# Varying a nanobody against a cupin protein

The target was a cupin type-2 domain-containing protein: MEGRPMPITDPGPKPHVFDIEKATTGNDTYRTVAWTGRYLQVTLMSIPVGESIGLEVHPETDQFLRLEAGKGRCVMGPSEKDLPFQEDVEDDWAIQVPAGTWHDVINTGDEPLKLYVVYAPVHHAQGIVQQTAEDAEQDEESGKDEPPAYSVQPGEGKPDQTA

The starting binder was a nanobody (VHH): DVQLVESGGGLVQPGGSLRLSCAASGFTFSDYIMGWFRQAPGKEREFIGAIWKDVDITFYAVSVKGRFTISRDNSKNTLYLQMNSLRPEDTAVYYCAANLASSIRIEKYGYWGQGTLVTVSS

A model of the two together, with the target as the first chain:
Amino acid sequence: MEGRPMPITDPGPKPHVFDIEKATTGNDTYRTVAWTGRYLQVTLMSIPVGESIGLEVHPETDQFLRLEAGKGRCVMGPSEKDLPFQEDVEDDWAIQVPAGTWHDVINTGDEPLKLYVVYAPVHHAQGIVQQTAEDAEQDEESGKDEPPAYSVQPGEGKPDQTA
Amino acid sequence: DVQLVESGGGLVQPGGSLRLSCAASGFTFSDYIMGWFRQAPGKEREFIGAIWKDVDITFYAVSVKGRFTISRDNSKNTLYLQMNSLRPEDTAVYYCAANLASSIRIEKYGYWGQGTLVTVSS
């Protein structure tokens, strides 16, 4: 019992406080959504050695990532084949991903990479838990991983920043 | 069609060195994670190491770290394995493999070579 945090339960857009370092380092899922508000969302991630979050782009979402354990390589750029921004990262480091930026974080260490991610605006379903990256892909393809109706999403007419 | 052809295997004494090559064709080489695996008689196929797609990132099994070096030449569509300080337990058939997933796990590799035999014996 001691040494493992209780499962994280996302209460939605209600006041909430938790030990984010313990929650993040104790998370063994690819993604667990820890809190979902109207304007931002906090998720916890665990990435196995020799895997990555997965190369992706969010046209209208900024991300803040904070590493709590492990080592990785962050890559970013204007397209999936042009990733000139590259930095080695480790625990206690922060990564800022602007909207419209192709990005990935690869676990280059010898232990699971533990991080939390803040999305603005909300990107995932309230409280979703995805054990593996494959589960996350299946949820996206099936439409099960959608931001809740109470979240504020970008309006139409903004320029597409995707390269 | 996709082909991966390993070469450079042979007989070598303990403590010796050997360089394997894997010539790839039929796919965009730079888009793939490339890996080396080996299989000794009566054993399961073992991960040796991998090299990421468009970034200079390599992974090694603990048993070979510091002795083996993986590299790739995207202009020649060729993957390399430099093996130094070889030991009898390195005796195996060595396979190169390719995968498009963002993972080095063996089940993600969709293309495999036929293998090249490395024998380390005095």

Residues are numbered sequentially along each chain, not by an antibody scheme. The site combined a target loop, Gly50 to Ser52, with nearby strands and loops. From the binder's CDR2, Trp52, Ile57 and Phe59 covered that loop and target Arg73, Ile106, Asn107 and Thr108. In CDR3, Ser102 and Ile104 formed backbone hydrogen bonds with target Ser52 and Gly50, while Ser103 hydrogen-bonded to target Glu51 and Arg105 formed a salt bridge with it. Asp31 in CDR1 paired with target Lys81.

All structures here were computed, so every effect on binding is a prediction rather than a measurement. Each round made substitutions in the parent, the best design up to that point.

Round 1. With F59W and S103R, the modelled complex seemed far more loosely bound. In the parent, Phe59 lay against target Gly50, Asn107 and Thr108, and Ser103 bonded to target Glu51. The variant could not be placed reliably, so crowding by either larger side chain is only a guess. The parent was kept.

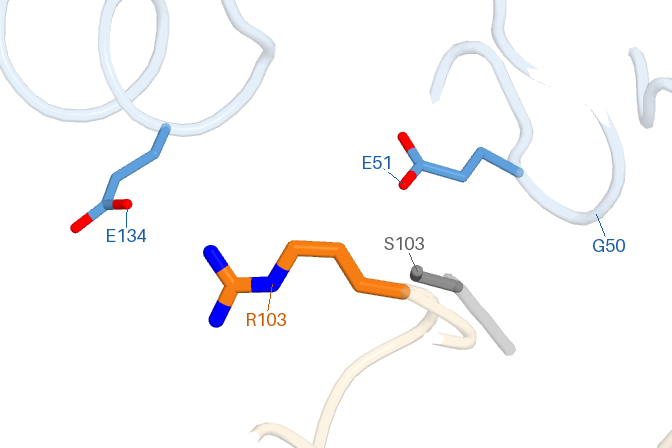
S103R overlaid on the parent complex near target Gly50 and Glu51, with the old side chain gray, the new one orange and target residues blue. Here and below, any dashes link polar atoms that lie close in one sampled model; only those that persist from model to model count as bonds in the text.

Round 2. The S102G and I104N pair was predicted to reduce affinity sharply and was dropped. No dependable binding geometry emerged. Both original residues hydrogen-bonded through their backbones, which the replacements could in principle still do, but glycine may have loosened the loop, and asparagine may have suited target Gly50 less well than a nonpolar side chain.

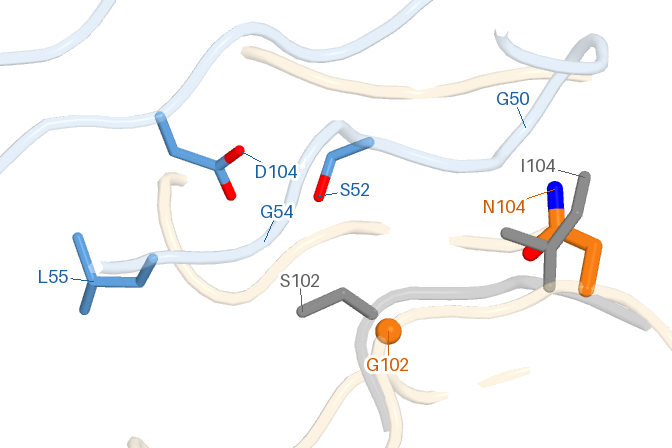
S102G and I104N overlaid on the parent complex, beside target Gly50 and Ser52.

Round 3. S103N and R105N gave what was predicted to be a far poorer binder than the parent, with no trustworthy placement. Both original side chains held target Glu51. Asparagine can donate hydrogen bonds but lacks arginine's charge and reach, which may explain part of the loss.

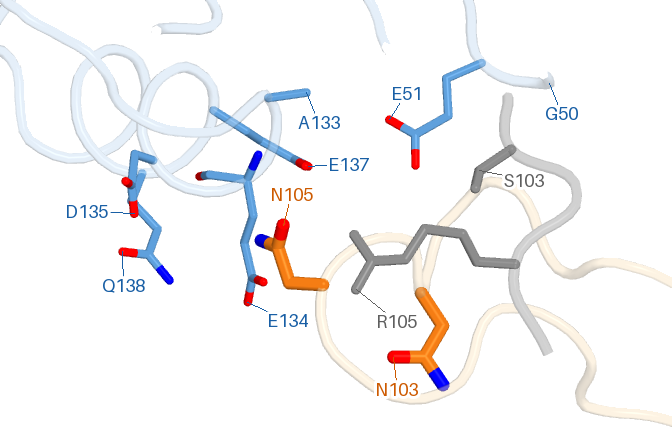
S103N and R105N overlaid on the parent complex, near target Glu51 and Glu134.

Round 4. With I57V and S102N, the computed complex seemed more tightly bound, and this became the parent. Val57 still touched target Arg73 and Ile106, though no longer Thr108. Asn102 kept the backbone bond to target Ser52 and added contact with target Gly54, a plausible source of the gain, although neither substitution was tested alone.

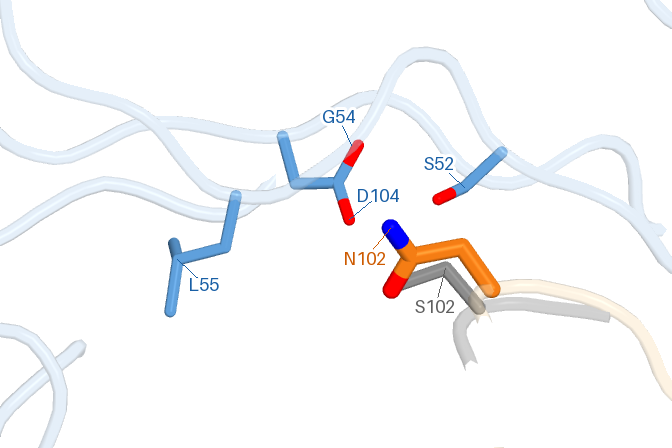
S102N beside target Ser52, Gly54 and Leu55.

Round 5. Combining D31W with S103Y was a strongly affinity-reducing change in the prediction. It removed the side chains that paired with target Lys81 and hydrogen-bonded to target Glu51. Where the two bulky aromatics would sit remained uncertain, and neither was retained.

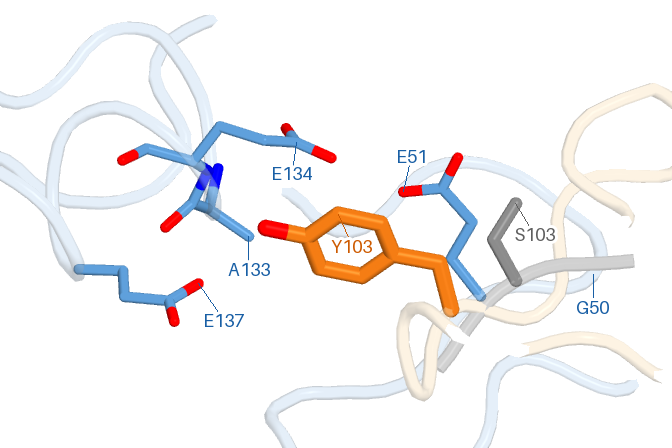
S103Y overlaid on the parent complex, near target Glu51 and Glu134.

Round 6. A binder with F59W and R105F was expected to bind far more poorly than the parent, and its position was unresolved. Phenylalanine could not replace the salt bridge from Arg105 to target Glu51, and tryptophan may have been too large for the spot by target Gly50 and Thr108.

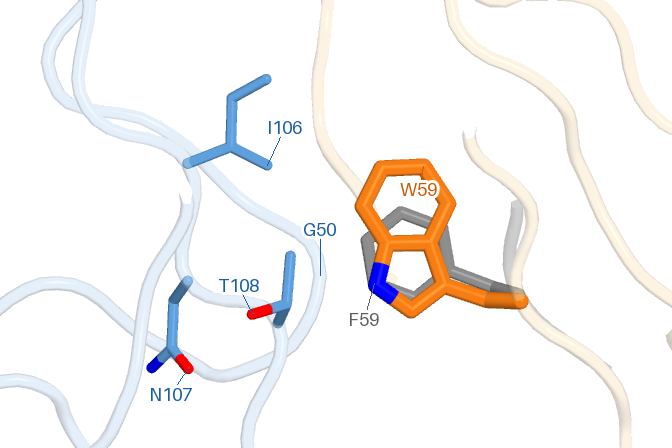
F59W overlaid on the parent complex, among target Gly50, Ile106, Asn107 and Thr108.

Round 7. With D54F and I104V, the modelled partners seemed more tightly bound, and both substitutions were carried forward. Asp54 had only grazed target Glu80 and Lys81, whereas Phe54 rested against target Leu55 and Lys81, probably burying more nonpolar surface. Val104 preserved the backbone bond and packing at target Gly50, and binder Phe59 gained contact with target Ile106.

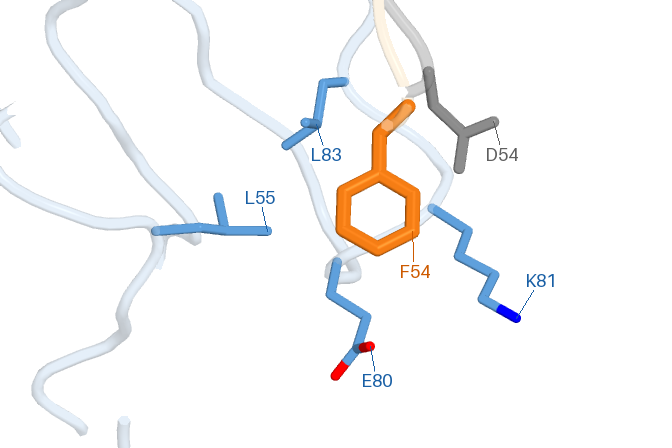
D54F with target Leu55, Glu80, Lys81 and Leu83.

Round 8. The W52L and F59Y variant had much lower predicted affinity and no credible placement. The parent's two rings had covered target Gly50 to Ser52 and Ile106 to Thr108. Leucine offers less surface than tryptophan, and tyrosine adds a hydroxyl that needs a partner, so either could have been responsible.

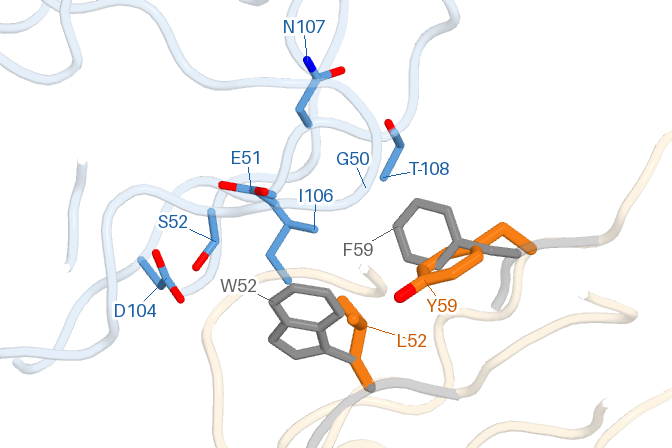
W52L and F59Y overlaid on the parent complex, facing target Gly50, Ser52 and Ile106.

Round 9. V104L and R105Y likely made a poorer binder than the parent, according to the prediction. Leu104 kept the contacts with target Gly50. Arg105 only brushed target Glu51 in this parent, and Tyr105 merely skimmed target Pro48, Val49 and Glu51. Elsewhere, binder Asn102 gained contact with target Gly54 while binder Phe59 lost target Gly50, suggesting disturbed packing nearby.

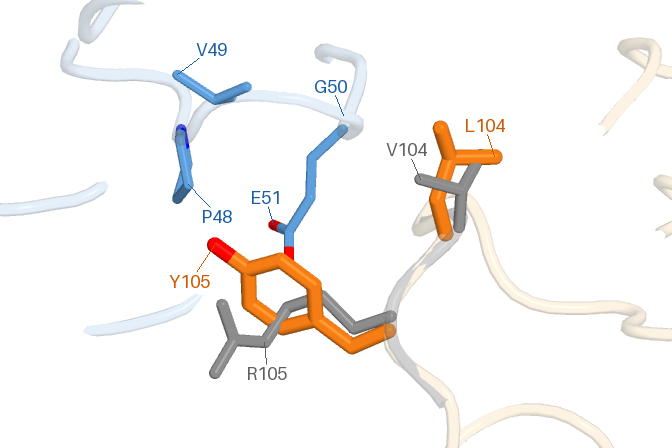
V104L and R105Y alongside target Pro48 to Glu51.

Round 10. With F54L and V104I, the computed complex seemed about as tightly bound, so the parent stayed. Ile104 met target Gly50 as valine had. Leu54 lost the ring's packing and only grazed target Glu80 and Lys81, while binder Val55 lost target Leu83. The contacts do not explain why this cost so little.

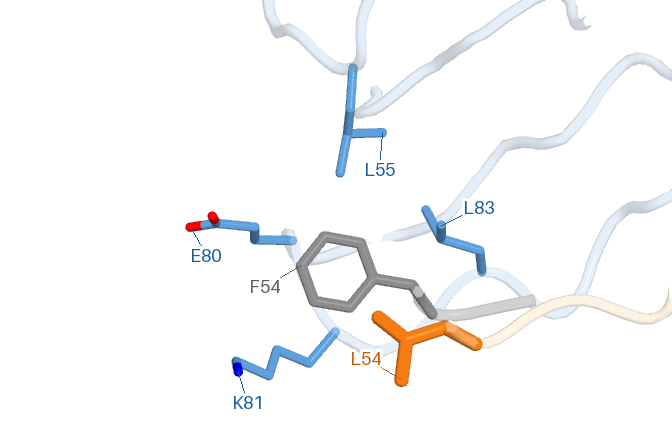
F54L near target Leu55, Glu80, Lys81 and Leu83.

Round 11. Together, F54K and F59L were predicted to cut affinity greatly, leaving the binding geometry uncertain. Lysine would bring a positive charge near target Lys81, and leucine might not cover target Gly50 and Ile106 to Thr108 as the flat ring had.

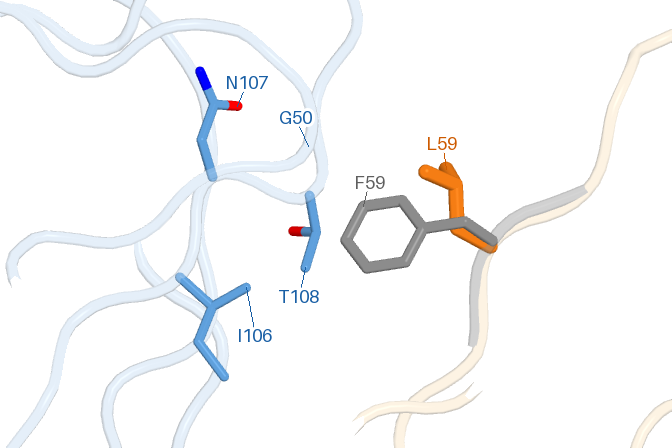
F59L overlaid on the parent complex, by target Gly50, Ile106 and Thr108.

Round 12. W52F and V104Q produced a far poorer predicted binder, which shifted on the target. Phe52 kept target Ser52 and Ile106 but lost Gly50 and Glu51. Gln104 touched both of those and hydrogen-bonded to Gly50, though no longer backbone to backbone. Binder Asn102 traded its bond to target Ser52 for one to Leu55, binder Ser103 lost its bond to target Glu51, and binder Glu107 approached that same negative charge. The disruption thus appeared to spread well beyond the substituted positions.

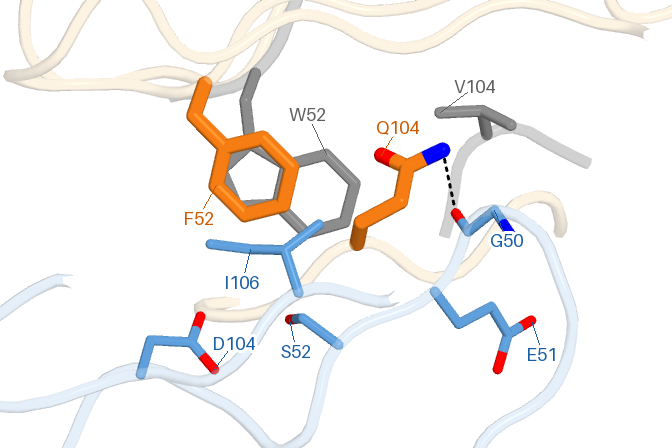
W52F and V104Q with target Gly50, Glu51, Ser52 and Ile106.

Round 13. With V104I and K108R, the modelled complex seemed about as tightly bound, and neither was adopted. Ile104 again kept the contacts with target Gly50. Arg108 lost the salt bridge from Lys108 to target Glu134 and found no lasting replacement, suggesting that this pairing mattered little.

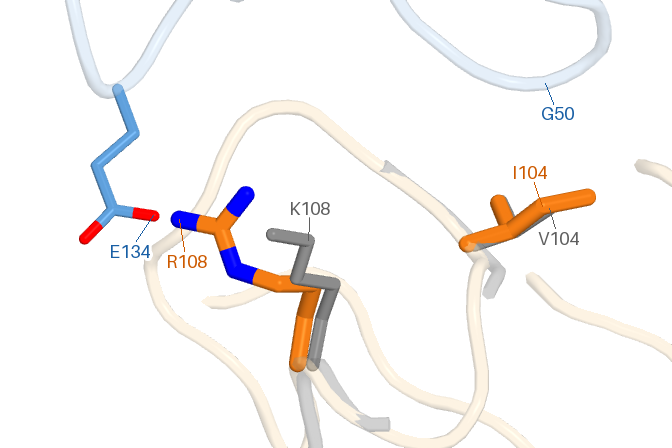
V104I and K108R with target Gly50 and Glu134.

Round 14. The N99T and N102E variant was predicted to enhance affinity and became the parent. Neither residue at position 99 touched the target consistently. Glu102 kept the backbone bond to target Ser52, lay against target Gly54 and hydrogen-bonded to the backbone of target Leu55. These contacts may have outweighed repulsion from nearby target Asp104, though Thr99 could have helped indirectly.

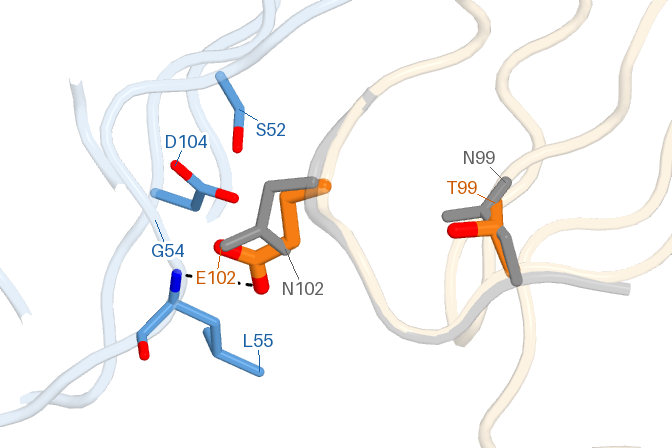
N99T and N102E with target Ser52, Gly54, Leu55 and Asp104.

Round 15. F54Y and V55I were expected to make a poorer binder than the parent. Tyr54 kept target Leu55 but exchanged Lys81 for Leu83. Binder Val55 had touched target Val75, Leu83 and Gln86, whereas Ile55 reached only Val75. The two enlarged neighbours may have fitted this patch less snugly.

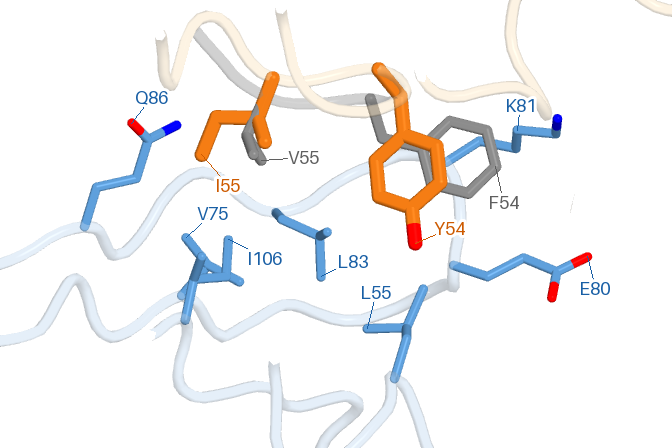
F54Y and V55I among target Leu55, Val75, Lys81, Leu83 and Gln86.

Round 16. With E102H and V104S, the computed complex seemed far more loosely bound. Both positions kept their backbone bonds and added a hydrogen bond, to target Ser52 and Gly50 respectively. However, His102 lacked the bond to target Leu55, and Ser104 no longer packed against Gly50. Binder Trp52 also lost target Gly50, and binder Phe59 lost target Ile106 and Asn107 while gaining Val49. The new polar contacts apparently could not offset these losses.

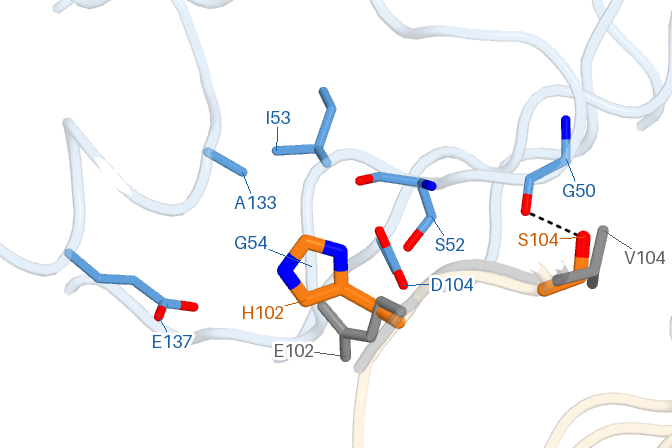
E102H and V104S near target Gly50, Ser52 and Gly54.

The best design came from round 14 and was predicted to bind far better than the start. It carried D54F, I57V, N99T, S102E and I104V: DVQLVESGGGLVQPGGSLRLSCAASGFTFSDYIMGWFRQAPGKEREFIGAIWKFVDVTFYAVSVKGRFTISRDNSKNTLYLQMNSLRPEDTAVYYCAATLAESVRIEKYGYWGQGTLVTVSS

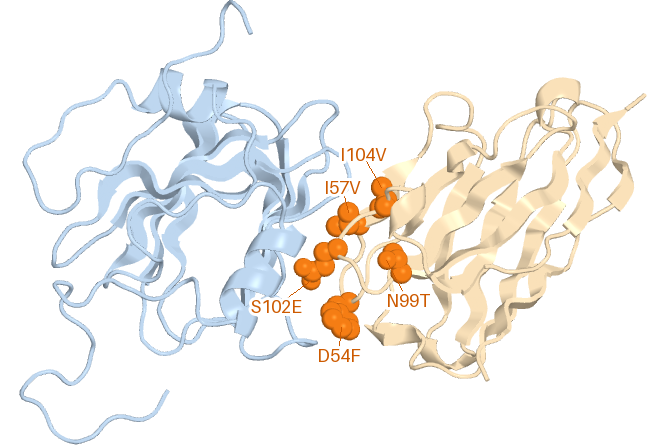
The final complex, with the target pale blue, the binder pale orange and side chains that differ from the start as orange spheres.

Against this target, the predictions favored a nonpolar CDR2 face, with Trp52 and Phe59 spanning target Gly50 and Ile106, and compact valines at 55 and 57. Binder position 54 did best in designs with phenylalanine or leucine. In CDR3, they favored backbone bonds from 102 and 104 to target Ser52 and Gly50, with glutamate at 102 reaching the backbone of target Leu55 and valine or isoleucine at 104. Binder Ser103 and Arg105 engaged target Glu51, and binder Asp31 paired with target Lys81.

The predictions disfavored variants that replaced binder Trp52, Phe59, Ser103 or Arg105, put a polar residue at 104, or enlarged 54 and 55 together beyond phenylalanine and valine. Because substitutions always came in pairs, each single-position preference remains an inference.